Researcher: The target is a putative bacterial endonuclease, possibly just one domain of it: MSDWFVYVLRCGDGSLYTGITTDVARRLAEHASGGPRAAKYLRGRGPLELAFSVPVGGKSAALSLEGWIKRLPKRRKELFVTGLLLWPGQG

The starting binder is a nanobody: QVQLQESGGGLVQPGGSLRLSCAASGFIEGIILMYWVRQAPGEGREWVSVILTKSGTTYYADSVKGRFTIARDNVKNTLYLLMDSLKSDDTAVYYCAAAEQSRSRGRGKTHWGQGTQVTVSS

A model of the two together, with the target as the first chain:
């Protein structure tokens, strides 16, 4: 059983995208390629950069942190990905 | 800290070939994928090709598929971009990038090289 990760991507237009996966490398490459496995929201928003990634164990924990990040206003998401805002479920 | 240094750019005629290199040094164990991005004058950055470091799986932008090949030498920790059938539209600064994933409660990070100029002149 692989760990679940929460990850945040920086898009070419400067926006941030949050997702979960068990394999960050595969998922980022899928998004970058723009094929049918890429998130619809990310099509045409390349190039994509990995801004943040953390293992969180189970899928439920990943979904919880993903939701928390998605509800942040853009300014606070920026502080989060740089480490200036810590997440409450970290250990 | 991961450091990336590109080389191999230059001036080439249309139809020509070049091989770009990106030497990676420092603490590279966390690098999960490496890729090439290019930026033409006055344009935004465009992804070119990606390789996953664990599986070796590769991906290409449609604009370069069939003409460019991404490869990695795991012993030398060097990423390559083999460019064939070059066109004027390929003129750009080419950047090497590496995505780092922390296995602890740390952050992922993208590392960038300084770029190497490729000019395809008519």

Where does it sit?

Modeller: The site spans a target helix from V24 to S33, a loop from G46 to L48, and strand residues F5 and E49 to S53. Numbering runs sequentially along each chain, without an antibody scheme. The nanobody's CDR1 and CDR2 cover the helix, CDR3 lies along the strand, and framework residues also make contact. All structures and binding effects here are computed, not measured.

Researcher: Take that design as the reference, to be replaced whenever a mutant improves on it. What about G108M with T110Y in CDR3? G108 grazes target L50 to S53, while T110 rests on target E49 and hydrogen-bonds to the target L50 backbone.

Modeller: Predicted affinity decreases, and no reliable binding geometry emerges. Both side chains grow considerably and may crowd the strand, but their effects can't be separated.

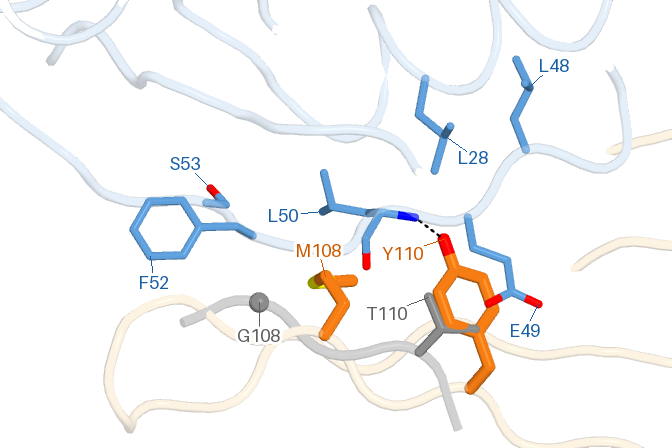
G108M and T110Y beside target E49, L50 and F52, with old side chains gray, new ones orange and target residues blue. Only one of the repeated predictions is pictured each time, with dashes for its possible hydrogen bonds; some don't hold up in repeat predictions, and the text doesn't count them.

Researcher: And I32L with G106L? I32 in CDR1 lies against target V24 and A25, and G106 in CDR3 brushes target S53 and V54.

Modeller: This mutant is a poorer predicted binder, and its placement is uncertain. Isoleucine's shape may suit the helix, or the loop may need glycine's flexibility.

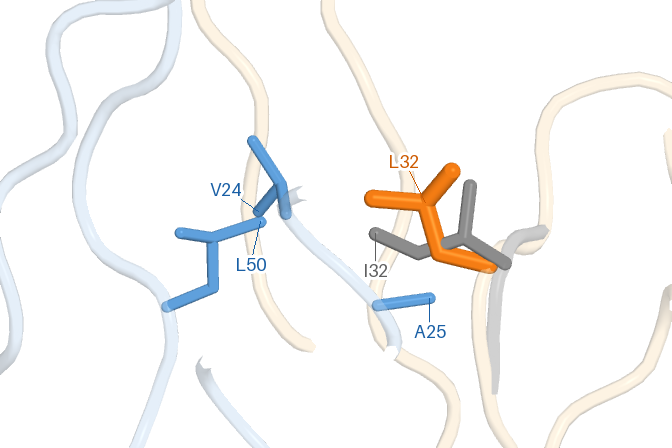
I32L overlaid on the reference pose, near target V24, A25 and L50.

Researcher: L52 in CDR2 contacts target A25 and R26. What if L52R accompanies T110N, at the position touching target E49 and L50?

Modeller: The calculation disfavors the pair, without settling on a pose. Arginine might be repelled by target R26, or asparagine might fit the strand less well than threonine.

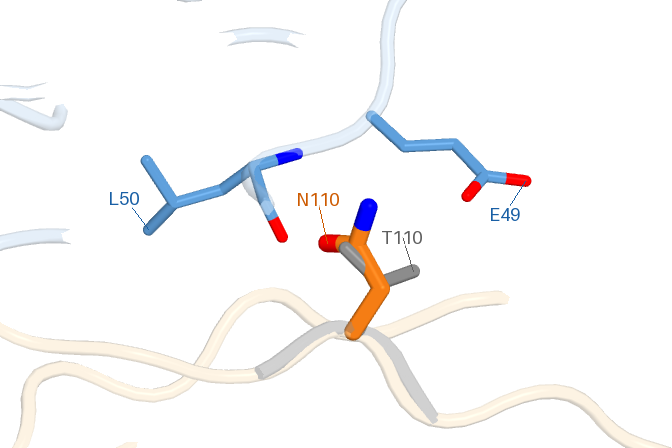
T110N overlaid on the reference pose, beside target E49 and L50.

Researcher: How does Y59L fare alone? That CDR2 tyrosine leans on target A29 and S33.

Modeller: Predicted affinity falls. The new contacts are uncertain, but a flat ring plausibly covers these small helix residues better than the shorter leucine.

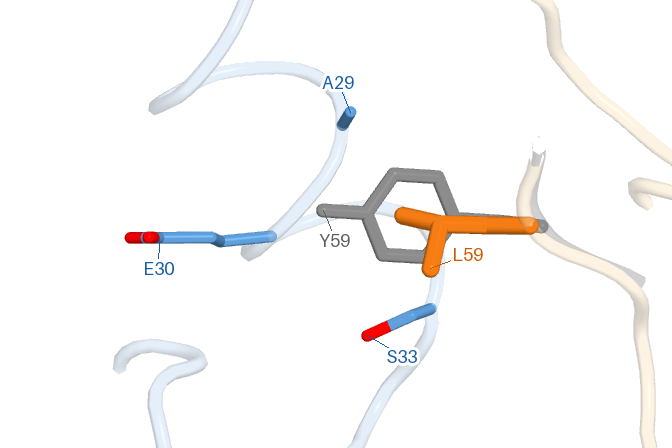
Y59L near target A29, E30 and S33.

Researcher: K109 in CDR3 only skims target L50. What does K109F do?

Modeller: Predicted affinity is essentially unchanged, so the reference stays. The phenylalanine lies along target L50 to S53 and the binder shifts. Its R103 gains a hydrogen bond to the target V81 backbone, while its W112 loses packing against target E49, so gains and losses may cancel.

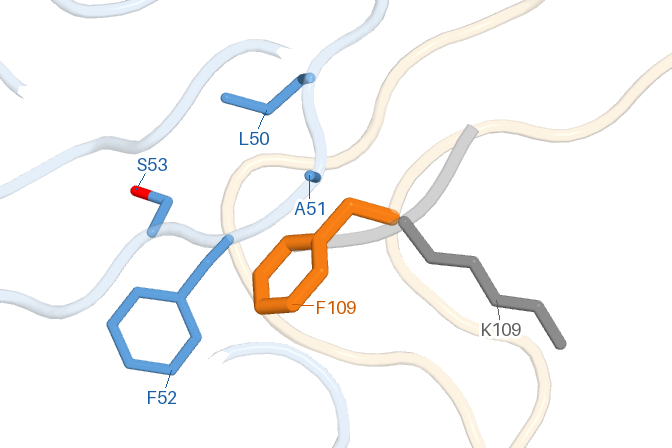
K109F beside target L50, A51, F52 and S53.

Researcher: And V50T in CDR2, where valine hardly reaches target A29?

Modeller: That mutant is a better predicted binder and becomes the reference. Threonine touches target A29 just as lightly, so the contacts don't explain the gain.

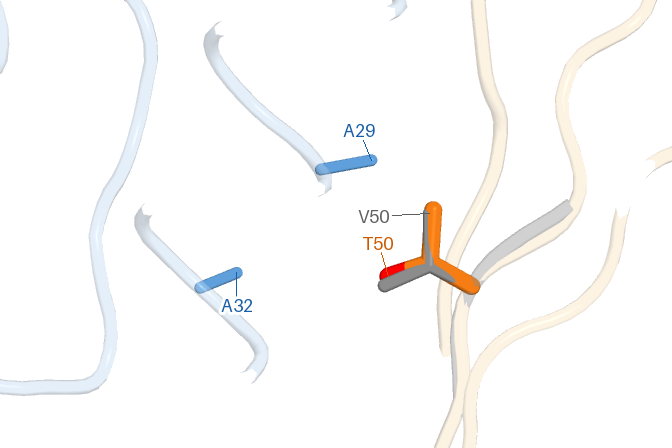
V50T near target A29 and A32.

Researcher: What about G108A together with K109F? The glycine grazes target A51 to S53, and the lysine grazes target L50.

Modeller: Predicted affinity increases, and both mutations join V50T in the reference. A108 nestles against target L50, A51 and F52, forming a backbone-to-backbone hydrogen bond with target A51, while F109 only brushes target L50. Binder Q101 trades target F5 and V24 for a hydrogen bond to target S53. Alanine may steady the loop for strand pairing. The earlier neutral K109F points toward that reading, though G108A never appears alone.

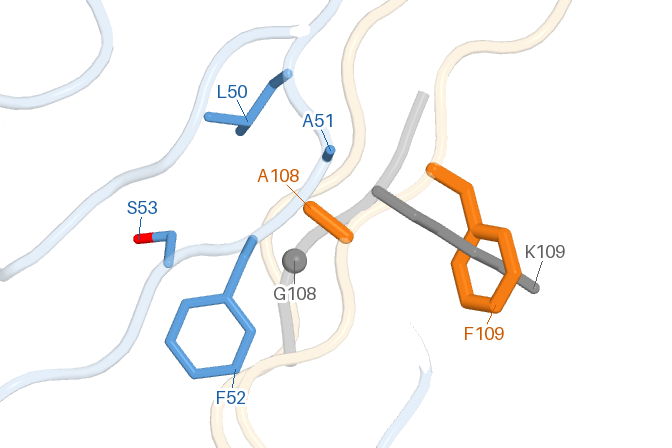
G108A and K109F along target L50 to S53.

Researcher: Y35 in CDR1 hydrogen-bonds to the backbone of target L48. What happens with Y35W?

Modeller: Predicted affinity drops sharply. Tryptophan makes only glancing contact with target L48, and framework residues R45 and W112 lose their packing on target P47 and E49, respectively. The likely cause is the missing hydroxyl, perhaps compounded by the bulkier ring.

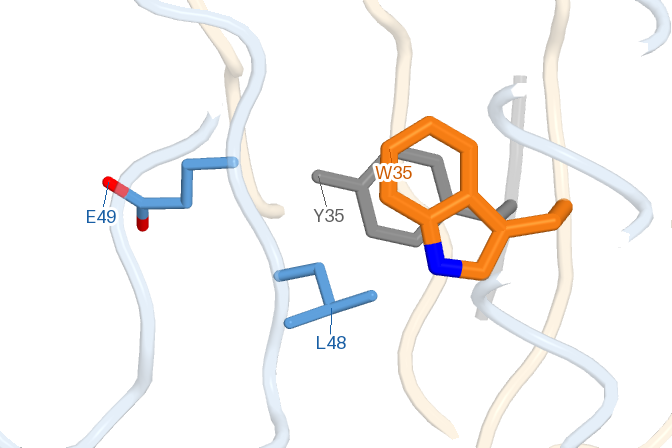
Y35W beside target L48 and E49.

Researcher: And Q101Y with S102K in CDR3? Q101 now packs against and hydrogen-bonds to target S53, which S102 touches lightly.

Modeller: The calculation strongly disfavors them and gives no dependable pose. Losing glutamine's hydrogen bond could matter, but so could the added lysine.

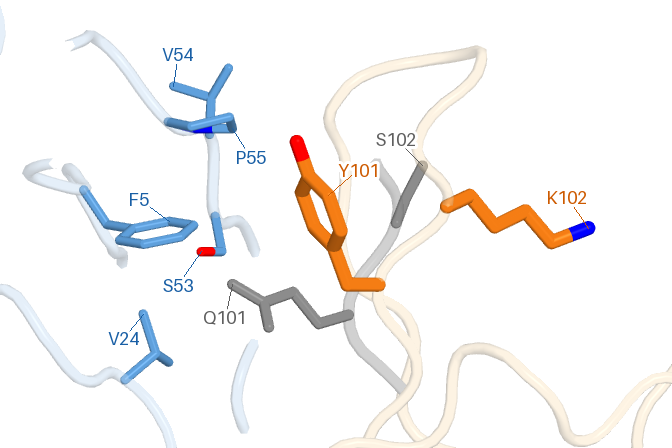
Q101Y and S102K near target F5, V24 and S53 to P55.

Researcher: Suppose I32A is paired with A108G. I32 sits on target V24 and A25, and A108 on target L50 to F52.

Modeller: The result is a much poorer predicted binder with unresolved contacts. Both mutations remove nonpolar surface, which probably loosens the fit at helix and strand together.

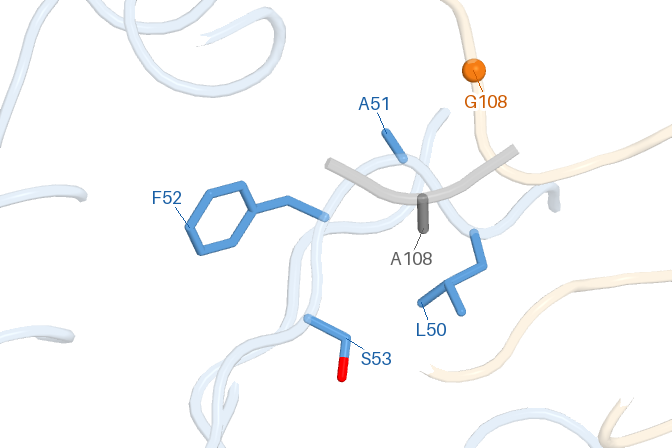
A108G overlaid on the reference pose, along target L50 to S53.

Researcher: What of L33F with Y35P in CDR1? L33 contacts target A25 and L28, and Y35 bonds to the target L48 backbone.

Modeller: Predicted affinity decreases. F33 lies on target L28 and A29, while P35 makes no lasting contact. Binder T110 also loses its bond to target L50, and A108 its packing on target F52. Proline cannot supply tyrosine's hydrogen bond, which may contribute, but neither mutation is isolated.

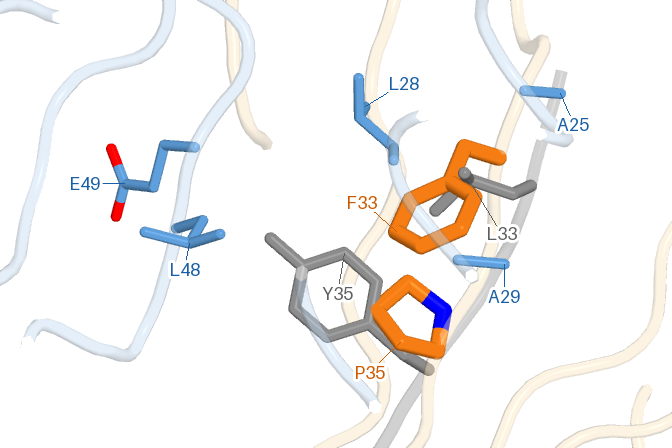
L33F and Y35P near target A25, L28, A29 and L48.

Researcher: How about I32L with A108S, again changing the residues on target V24 and A25 and on target L50 to F52?

Modeller: This pair is heavily disfavored by the calculation, and the binder can't be placed reliably. Leucine branches differently and serine adds polarity, so either could disturb a close nonpolar fit.

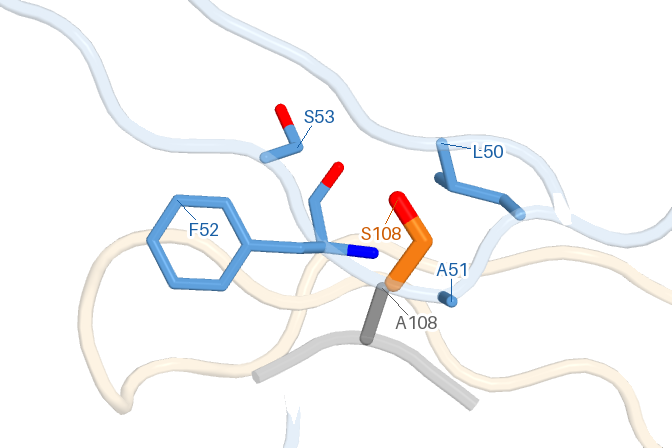
A108S overlaid on the reference pose, along target L50 to S53.

Researcher: In CDR3, G106 now shares a backbone hydrogen bond with target S53, and R107 rests on target T82. What do G106W and R107S do?

Modeller: The calculation favors them, and both enter the reference. Neither new residue keeps a steady contact with the target. Instead, binder A99 and F109 gain packing on target L50, and Q101 returns to target F5, giving up its bond to target S53. Packing of binder L52 on target R26 and A108 on target L50 is lost. The benefit may be indirect, through a resettled CDR3.

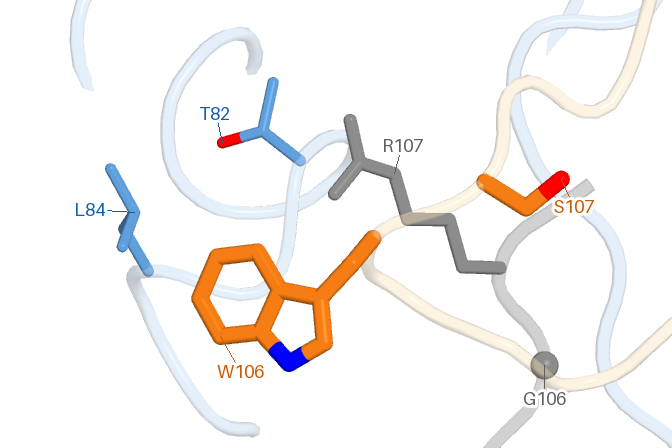
G106W and R107S near target T82 and L84, with the previous binder overlaid on the new pose.

Researcher: What does Y35L do, replacing the tyrosine bonded to the target L48 backbone?

Modeller: It makes a far poorer predicted binder, with no trustworthy pose. Leucine's side chain cannot form that bond, again suggesting that the hydroxyl and its reach matter.

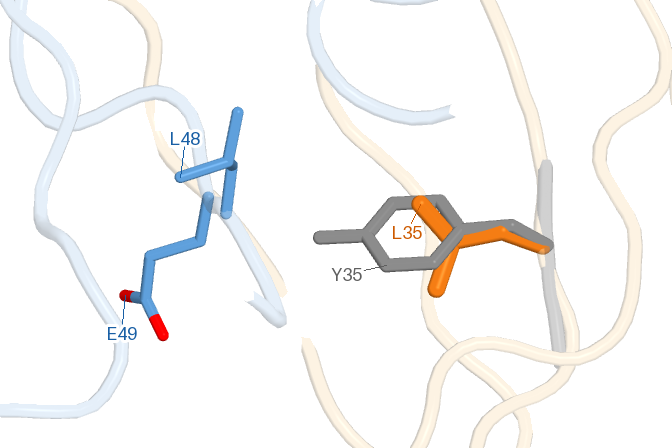
Y35L overlaid on the reference pose, beside target L48 and E49.

Researcher: And T50V with Q101E? T50 skims target A29, while Q101 lies against target F5 and V24.

Modeller: Predicted affinity decreases greatly. V50 packs against target A29, and E101 keeps target F5 and makes a backbone hydrogen bond to target S53, but leaves target V24. Binder L33 loses target A25. A charge beside nonpolar residues may be costly, although this mutant also undoes the favorable V50T.

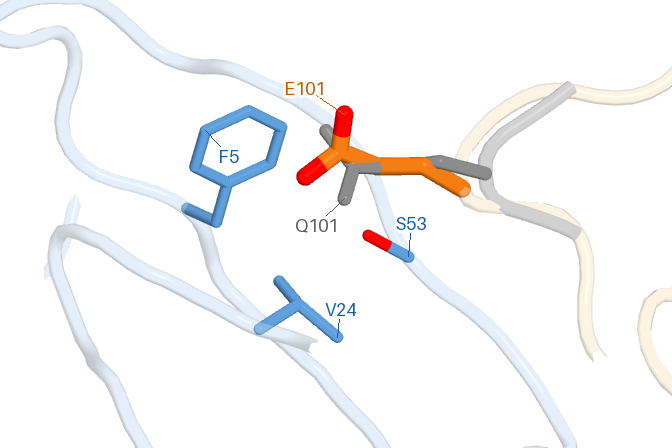
Q101E near target F5, V24 and S53.

Researcher: What about Y35F with Q101V, changing the residue bonded to target L48 and the one on target F5 and V24?

Modeller: The calculation strongly disfavors this mutant, leaving its geometry uncertain. Phenylalanine lacks only tyrosine's hydroxyl, which fits the hydrogen-bond explanation, but the shorter valine could also be responsible.

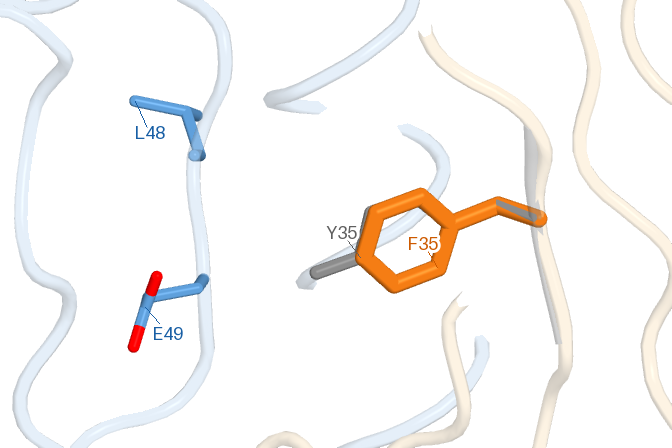
Y35F overlaid on the reference pose, beside target L48 and E49.

Researcher: And Q101R alone, at that same contact with target F5 and V24?

Modeller: There is a large decrease in predicted affinity. Arginine retains target F5 but not V24. As with glutamate, the patch seems to suit a neutral amide better than a charge, and the extra length may also hurt.

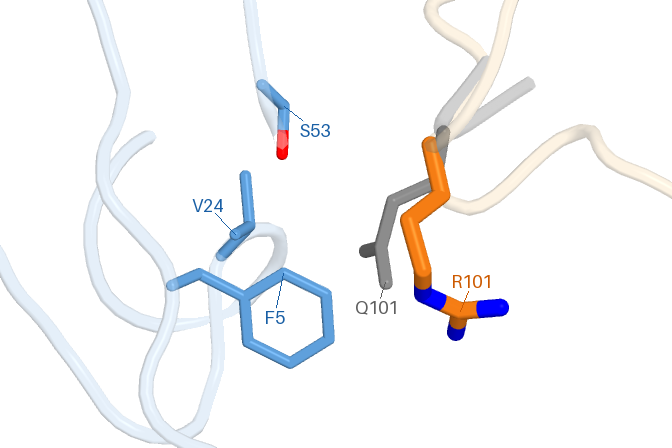
Q101R near target F5, V24 and S53.

Researcher: How does Q101M with T110A fare? Q101 touches target F5 and V24, and T110 contacts target E49 and bonds to the target L50 backbone.

Modeller: It is a much poorer predicted binder, without a clear pose. Alanine removes threonine's hydroxyl and methionine removes glutamine's amide, and either loss might account for it.

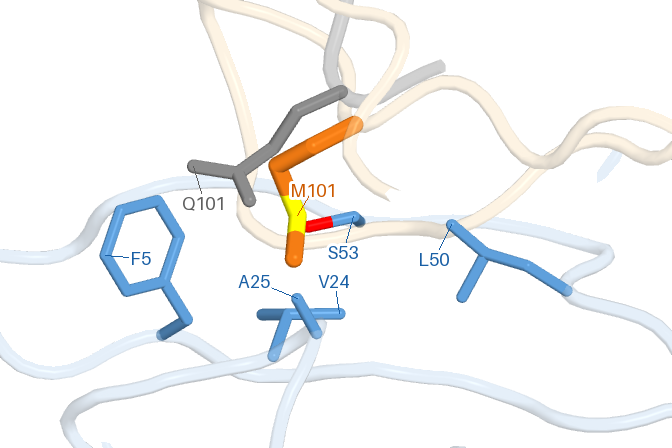
Q101M overlaid on the reference pose, near target F5, V24 and S53.

Researcher: Which design is best overall?

Modeller: The one carrying V50T, G106W, R107S, G108A and K109F. It is a far better predicted binder than the start, with a confidently modelled interface: QVQLQESGGGLVQPGGSLRLSCAASGFIEGIILMYWVRQAPGEGREWVSTILTKSGTTYYADSVKGRFTIARDNVKNTLYLLMDSLKSDDTAVYYCAAAEQSRSRWSAFTHWGQGTQVTVSS

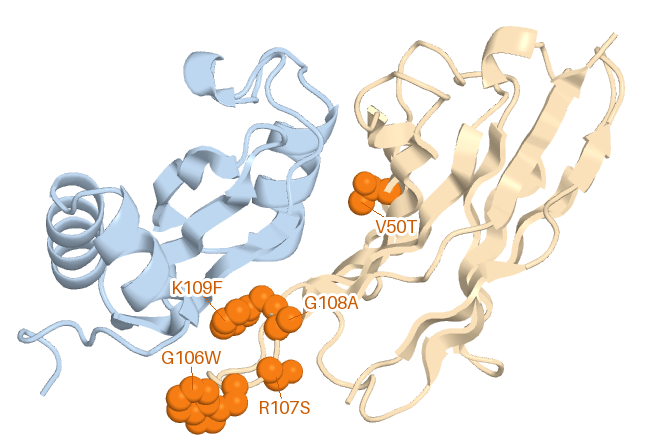
The final complex, with the target pale blue, the binder pale orange and side chains that differ from the start as orange spheres.

Researcher: So what does this target want from a binder?

Modeller: The predictions favor hydrogen bonds to its exposed backbone, surrounded by close packing. The clearest cases are tyrosine at binder position 35, bonding to target L48, and neutral glutamine at 101, against target F5 and V24. Threonine at 110 bonds to target L50, though its value is inferred only from double mutants.

On the helix, the favored binder keeps aliphatic I32, L33 and L52 and aromatic W47 and Y59, with threonine preferred to valine at 50. Its V37 and R45 cover target P47, and its W112 meets target E49, but no mutant probes those framework contacts. Along the strand, the calculation favors small A108 paired with F109, whose ring ends up over target L50 to S53, while W106 and S107 seem to help indirectly.

The predictions argue against replacing Y35, putting a charge at 101 or trading Y59 for leucine. Less certainly, because the mutations come in pairs, they also discourage changing I32, A108 or T110.